# Minibinder mutations against a bacterial YaeQ family protein

The target is a YaeQ family protein from bacteria, and the sequence used here may be just one domain of it.

Target sequence: MALKSIIFKANLAIADIDHGYYADHALTLARHPSETDERMMVRLAALALQAHELHDTCGGDGTLAFGAGLSDPDDPDASLTDFTGRKRLWIEVGQPEDKPLSKACSKADSVIVYAFNHAAEVWWKGIENKLSRLDRLQVWRVPTEAAQALAGLAERSMQLQATIQEGVLTLGSNRGAVDIECVRWK

The site consists mostly of β-strands, with some loop residues, and mixes nonpolar, polar and acidic side chains. The binder is a helical miniprotein of 87 residues.

Starting binder: DDDDEEEREPFFSFMFQFLFGQAEGLMKKFEKLKKKGKPIDDKDYKEFKELFEELEENAKKGGYPSEEQFRRMARLMRKLRREFRKQ

The two are predicted to dock like this:
Amino acid sequence: MALKSIIFKANLAIADIDHGYYADHALTLARHPSETDERMMVRLAALALQAHELHDTCGGDGTLAFGAGLSDPDDPDASLTDFTGRKRLWIEVGQPEDKPLSKACSKADSVIVYAFNHAAEVWWKGIENKLSRLDRLQVWRVPTEAAQALAGLAERSMQLQATIQEGVLTLGSNRGAVDIECVRWK
Amino acid sequence: DDDDEEEREPFFSFMFQFLFGQAEGLMKKFEKLKKKGKPIDDKDYKEFKELFEELEENAKKGGYPSEEQFRRMARLMRKLRREFRKQ
């Protein structure tokens, strides 16, 4: 029996002070039963941090979207695609392997990994040298406690506000607020 | 409606109203800690409370927060959330 994804809706109001980007987004996320609320919310936080690129690289003409969240090497966890179909941004969360990342770098102008959970540092130590030649790749570390707290914001219909200032994302709703300060590894 | 400033003022007002609600909740949490006699770093909390009251008074007059005030409030709230987590 095939497992069906659960559909989450998010209205995300973004005040990105660092990039001067102020916009609302109505988003749909499909969460497969194998994906945790934590991972799904890390995808949402990553998209919020990168949403300014819709204006900065696409002139407002593009689509911010989520993939299925299954770590499929052909399906980004989140993405920005311009109106010509060109993949401007490819986002992966977790601990992806080097060959899928190299493939993503051939398909998108910029690839960004948001590594989270306790395994992130062991993963990075094991893969860092293999990734060093990927010039289109950035790697960021999401603090473990922040990623865990993000799960507490998940619900089927979310009203979210994101404030980005001095490199810190505050993501909030009626359920609480989480401060996320990612550290750049690459 | 023809003025970009007026369209952006409702967006900033909406964003600030959300932040203001979160600020009020955080202030109540800190006042509860003070009532229990818990040690609190008063400097950042005092500055936060003064800014909150200033913006609340301005809102009663129909005023909008400036970008600087929004930025300052967001920063103070982040510091206070860190302080609260240490409790």

All structures and binding changes here are computed predictions, not observations. Each mutant is built from and compared with the baseline, the best design so far. Mutations always refer to the binder.

## F11Y and A74V

F11 lies in helix 1 and A74 in helix 3. Their contacts are unknown, because the starting binder cannot be placed reliably on the target. The pair brings a large predicted gain and becomes the baseline.

Y11 hydrogen-bonds to the backbone of target I14 and A23 and rests against Y22, A23 and D24. V74 meets target I17, T163 and Q165. The added hydroxyl and larger nonpolar side chain plausibly anchor one helix each, though their shares cannot be separated.

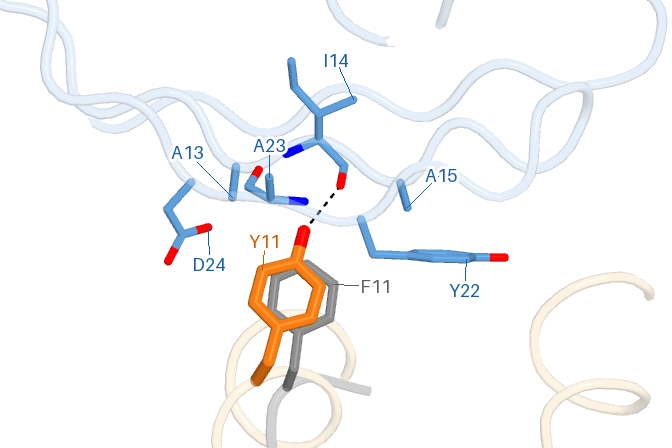
F11Y near target I14, Y22, A23 and D24, with the old side chain gray, the new one orange and target residues blue. Dashes in these pictures mark polar contacts in a single prediction; the description keeps to bonds found in a majority of the models.

## M15L and R75Q

M15 in helix 1 touches target A13. R75 in helix 3 forms a backbone hydrogen bond with target Q165 and a salt bridge with E166. This mutant is expected to hurt binding, so the baseline stays.

L15 reaches target A15 as well as A13. Q75 keeps the backbone bond but offers E166 only a neutral hydrogen bond, and the missing charge may outweigh the extra packing.

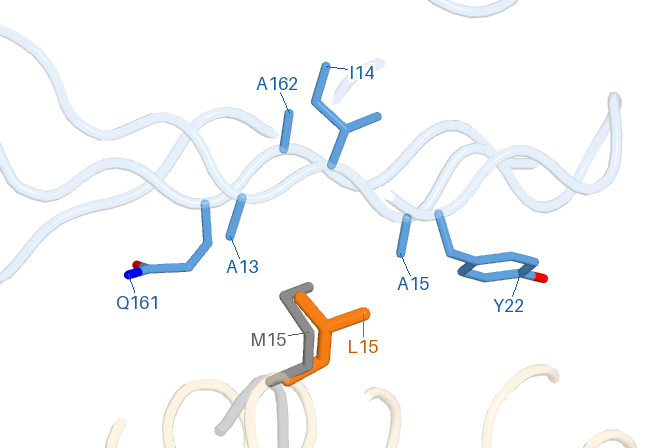
M15L near target A13 and A15.

## R75M and R78K

Both helix 3 arginines pair with target E166 and hydrogen-bond with Q165, and R78 also touches V168. Replacing them is predicted to weaken binding greatly.

M75 retains the backbone bond and lies against target Q165 and E166, while K78 keeps only V168. Both salt bridges vanish, as does the bond from binder R81 to target T170. Lysine preserves charge, but apparently cannot reproduce arginine's reach and multiple hydrogen bonds here.

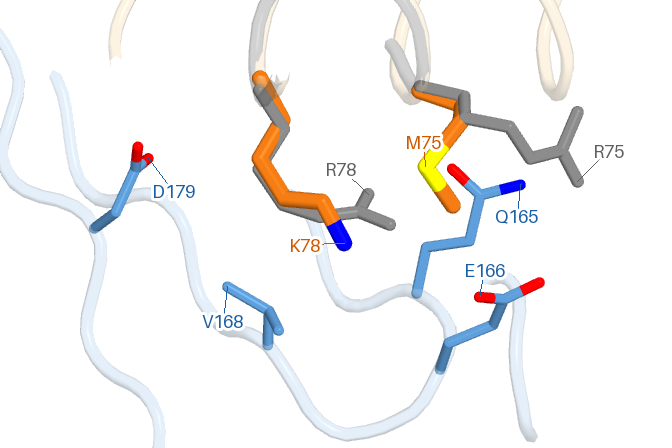
R75M and R78K near target Q165, E166 and V168.

## F14K and R78K

F14 in helix 1 only grazes target A13, D24 and Q161, while R78 engages Q165, E166 and V168. The result is a large predicted loss.

K14 finds no lasting partner. K78 turns to hydrogen bonds with target T163 and the V168 backbone, again leaving Q165 and E166. Two losses sharing R78K cast suspicion on it, although neither isolates it.

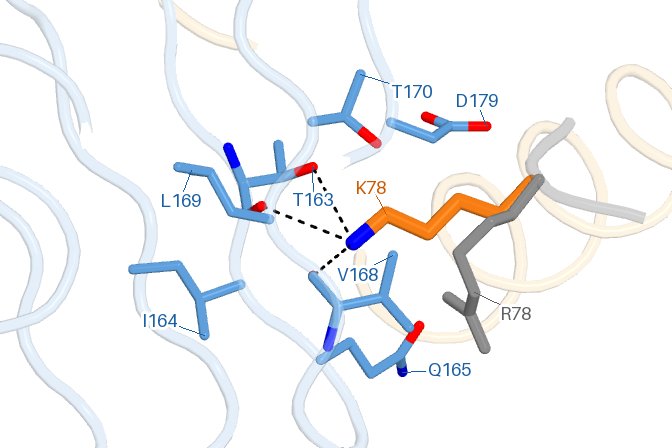
R78K near target T163, Q165 and V168.

## F18A and F70I

F18 in helix 1 covers target Q161, G172 and S173, and F70 in helix 3 covers A15 and I17. Binding is predicted to weaken sharply.

The mutant has no reliable placement. Removing an aromatic ring from each helix probably takes away too much packing surface at once.

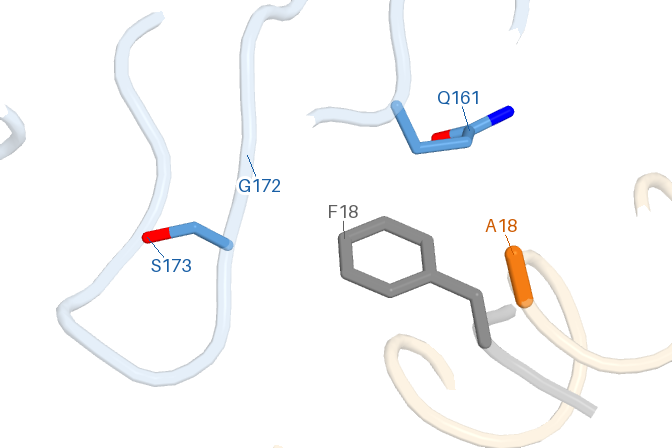
F18A near target Q161, G172 and S173.

## R71V and V74R

In helix 3, R71 touches target I17 and forms a backbone hydrogen bond with Q165. V74 sits against target I17, T163 and Q165. The swap is expected to hurt considerably.

The binder shifts. V71 touches only target Q165, and R74 hydrogen-bonds to T170 and the T163 backbone. Both leave I17, and binder M15 and F70 lose target A13 and A15, respectively. A long, charged side chain seems ill suited to the space valine fills.

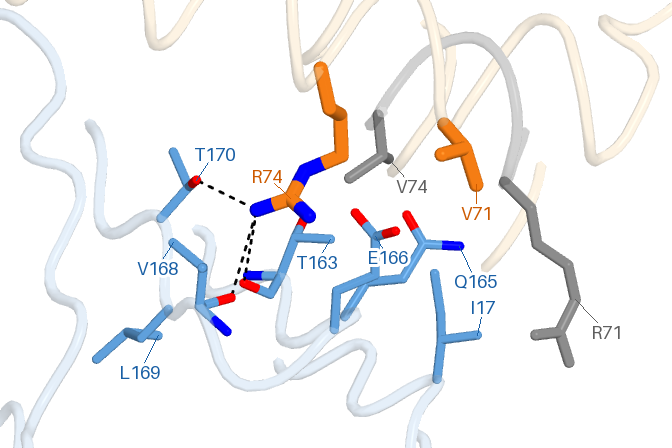
R71V and V74R near target I17, T163, Q165 and T170.

## R75N and R81Y

R75 engages target Q165 and E166. Farther along helix 3, R81 hydrogen-bonds to target T170 and pairs with D179. A large predicted loss follows.

No dependable binding mode emerges, perhaps because two positive charges facing acidic target residues disappear together.

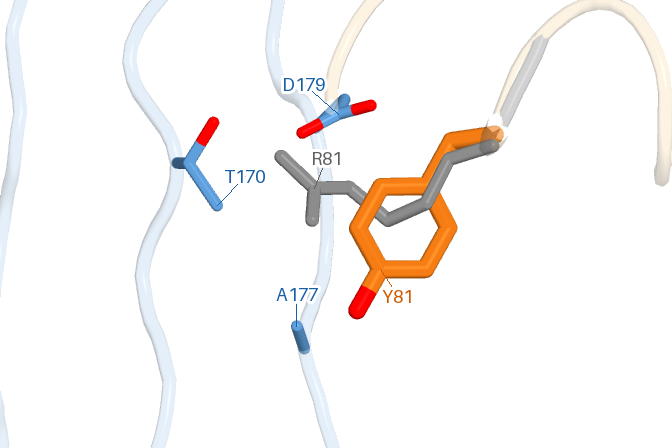
R81Y, overlaid on the baseline pose, near target T170 and D179.

## F18L and E67G

F18 lies against target Q161, G172 and S173, while E67 in helix 3 just brushes Y22. These mutations are predicted to strengthen binding greatly, and both enter the baseline.

L18 touches only target Q161, and G67 has no lasting contact. However, binder L19 now packs against Q161, binder Q22 hydrogen-bonds to it, and R81 adds packing with target T170. Y11 leaves target D24. The smaller leucine may let helix 1 settle around Q161, and removing a negative charge may suit this partly acidic site. Neither effect is isolated.

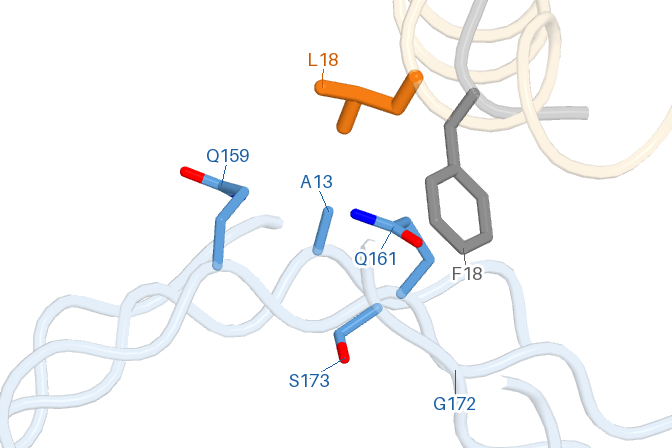
F18L near target Q161, G172 and S173.

## L18I and R85M

L18 touches target Q161, and R85, late in helix 3, forms a salt bridge with D179. This pair is expected to hurt substantially.

I18 still meets Q161, but M85 has no lasting partner. In helix 1, R8 loses target G20 and Y22, and Y11 loses its packing against I14. The missing salt bridge could be responsible, as could isoleucine's branching close to the helix backbone.

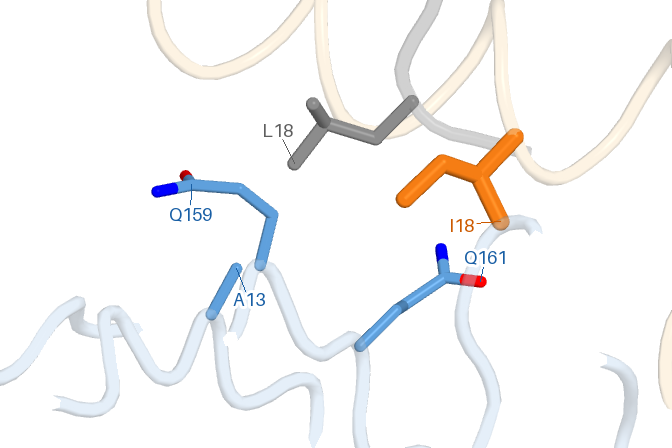
L18I near target A13, Q159 and Q161.

## Q22R and G67F

Binder Q22 in helix 1 hydrogen-bonds to target Q161, while G67 has no regular partner. The mutant is a large predicted loss.

The binder docks differently, with R22 against target I17 and F67 against N11, A13 and Q159 through Q161. The ring finds plenty of surface, but apparently at the cost of a better overall arrangement.

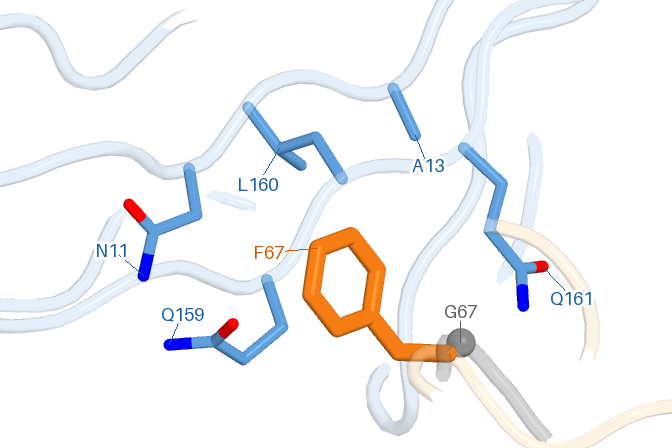
G67F near target N11, A13, Q159, L160 and Q161, with the baseline binder overlaid on the mutant's pose.

## G67F and R71K

G67 makes no lasting contact, and R71 touches target I17 and has a backbone bond with Q165. Predicted binding weakens markedly.

K71 preserves both interactions, and F67 reaches target Y22. Yet binder Y11 loses its packing against target I14 and its bond to A23, and L19 leaves Q161. The ring may crowd helix 1, which would fit both G67F mutants faring poorly.

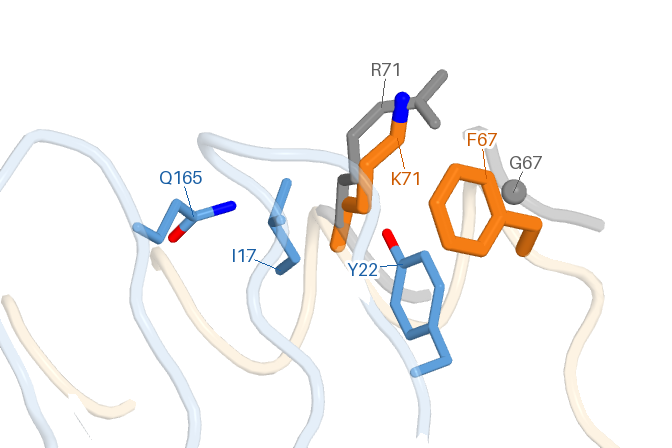
G67F and R71K near target I17, Y22 and Q165.

## Y11L and R81H

Y11 bonds to the backbone of target I14 and A23 and lies against Y22. R81 engages target T170 and D179. The change is expected to hurt badly.

The binder can no longer be positioned with confidence. Leucine has no hydroxyl, and histidine is shorter than arginine and usually neutral, so each helix probably loses an anchor.

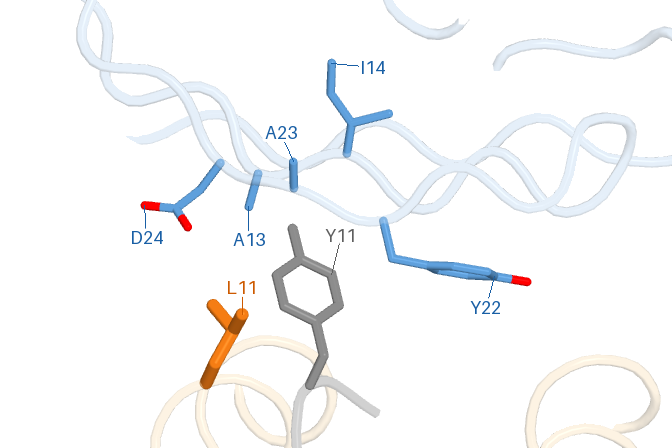
Y11L, overlaid on the baseline pose, near target I14, Y22 and A23.

## F70Y and R85E

F70 rests against target A15 and I17, and R85 pairs with D179. The predicted loss is large.

The placement becomes uncertain. Y70 would bring a hydroxyl to a nonpolar patch and E85 a negative charge toward target D179, and either could be costly.

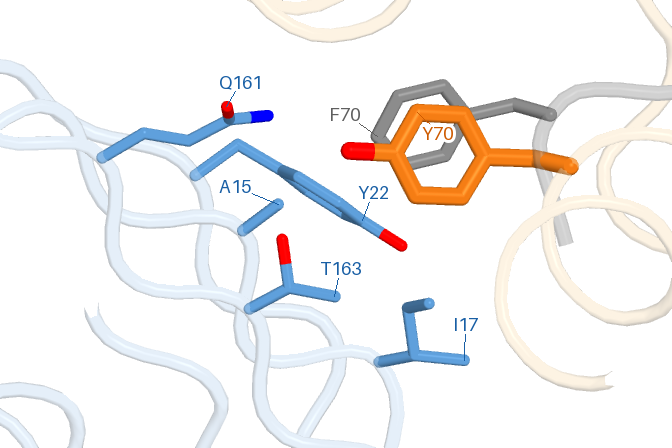
F70Y near target A15 and I17.

## R71M and R85L

R71 contacts target I17 and Q165, and R85 contacts D179. Making both nonpolar is predicted to weaken binding greatly.

Again no reliable complex forms. Methionine could in principle pack like arginine's hydrocarbon stem, but leucine cannot form a salt bridge, and the binder loses two positive charges.

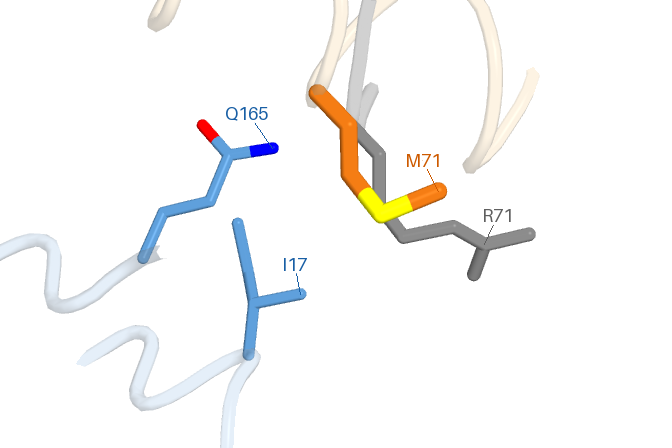
R71M near target I17 and Q165.

## R8I and V74T

R8 in helix 1 hydrogen-bonds to the backbone of target G20 and touches Y22. V74 meets target I17, T163 and Q165. The two together give a large predicted loss.

I8 keeps only Y22. T74 hydrogen-bonds to Q165 but gives up valine's packing, and binder R81 stops packing against target T170. Since threonine resembles valine in shape, nonpolar character may matter at 74, though the lost G20 bond could also contribute.

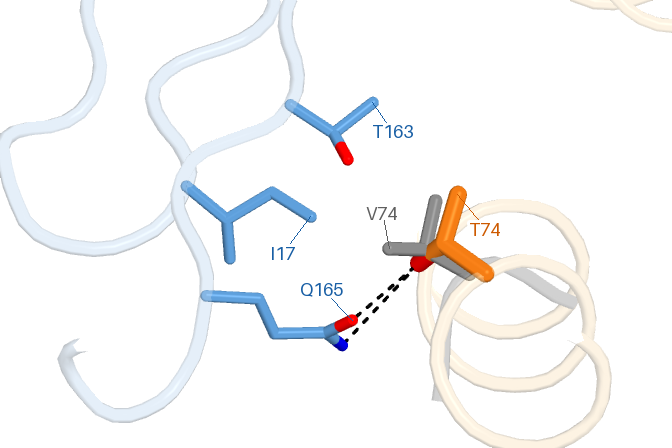
V74T near target I17, T163 and Q165.

## Y11F and R85A

Y11 bonds to the backbone of target I14 and A23, and R85 pairs with D179. These mutations are expected to hurt a great deal.

F11 packs against target A13, I14, A23 and D24 without hydrogen bonds, and A85 has no lasting contact. Binder F14 and M15 gain contacts along target Q159 to Q161, while R8 and F12 leave Y22. The tyrosine hydroxyl may fix the position of helix 1, but the salt bridge is lost too.

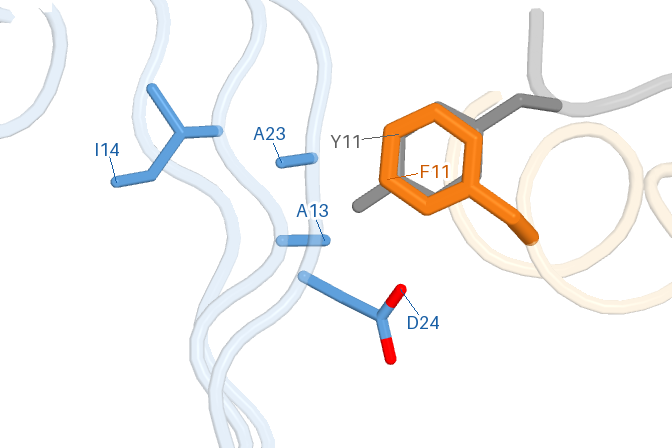
Y11F near target A13, I14, A23 and D24, with the baseline binder overlaid on the mutant's pose.

## R8W and L18M

R8 engages target G20 and Y22, and L18 touches Q161. Binding is predicted to weaken considerably.

W8 finds no stable partner, while M18 reaches target Q161 and S173. Binder M15 gains contacts with target I14 and Q161, but binder L19 and Q22 both leave Q161. Like the original phenylalanine, methionine extends to S173, and it may keep those neighbours from settling.

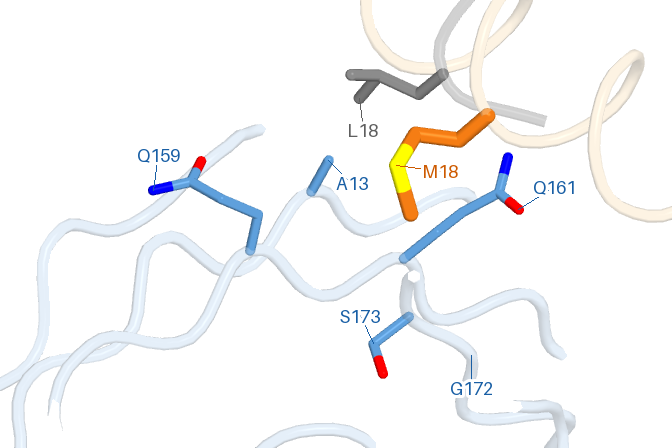
L18M near target Q161 and S173.

## The resulting design

The best design carries F11Y, F18L, E67G and A74V. It has a confidently modelled interface and a large predicted gain over the start.

Final binder: DDDDEEEREPYFSFMFQLLFGQAEGLMKKFEKLKKKGKPIDDKDYKEFKELFEELEENAKKGGYPSGEQFRRMVRLMRKLRREFRKQ

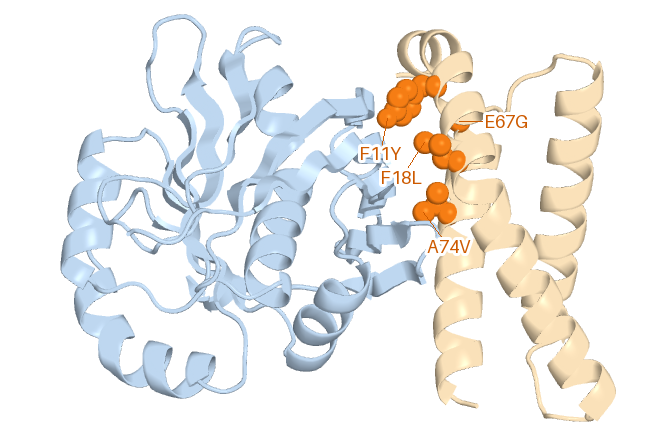
The final complex, with the target pale blue, the binder pale orange and side chains that differ from the start as orange spheres.

## What the target wants from a binder

Every mutant changes two positions, so individual preferences are inferences. On helix 1, the predictions favor tyrosine at 11 and arginine at 8 to hydrogen-bond with the target backbone. They also favor leucine at 18, with L19 and Q22 joining it around target Q161.

On helix 3, they favor nonpolar F70 and V74 over the patch around target I17, with R71 alongside. Arginines suit the polar stretch beyond: R75 and R78 near target Q165 and E166, R81 at T170 and D179, and R85 at D179.

The predictions argue against a bulky ring at 67, polar side chains at 70 or 74, and replacing these arginines, even with lysine. New local contacts offer little when the backbone hydrogen bonds and salt bridges are lost in exchange.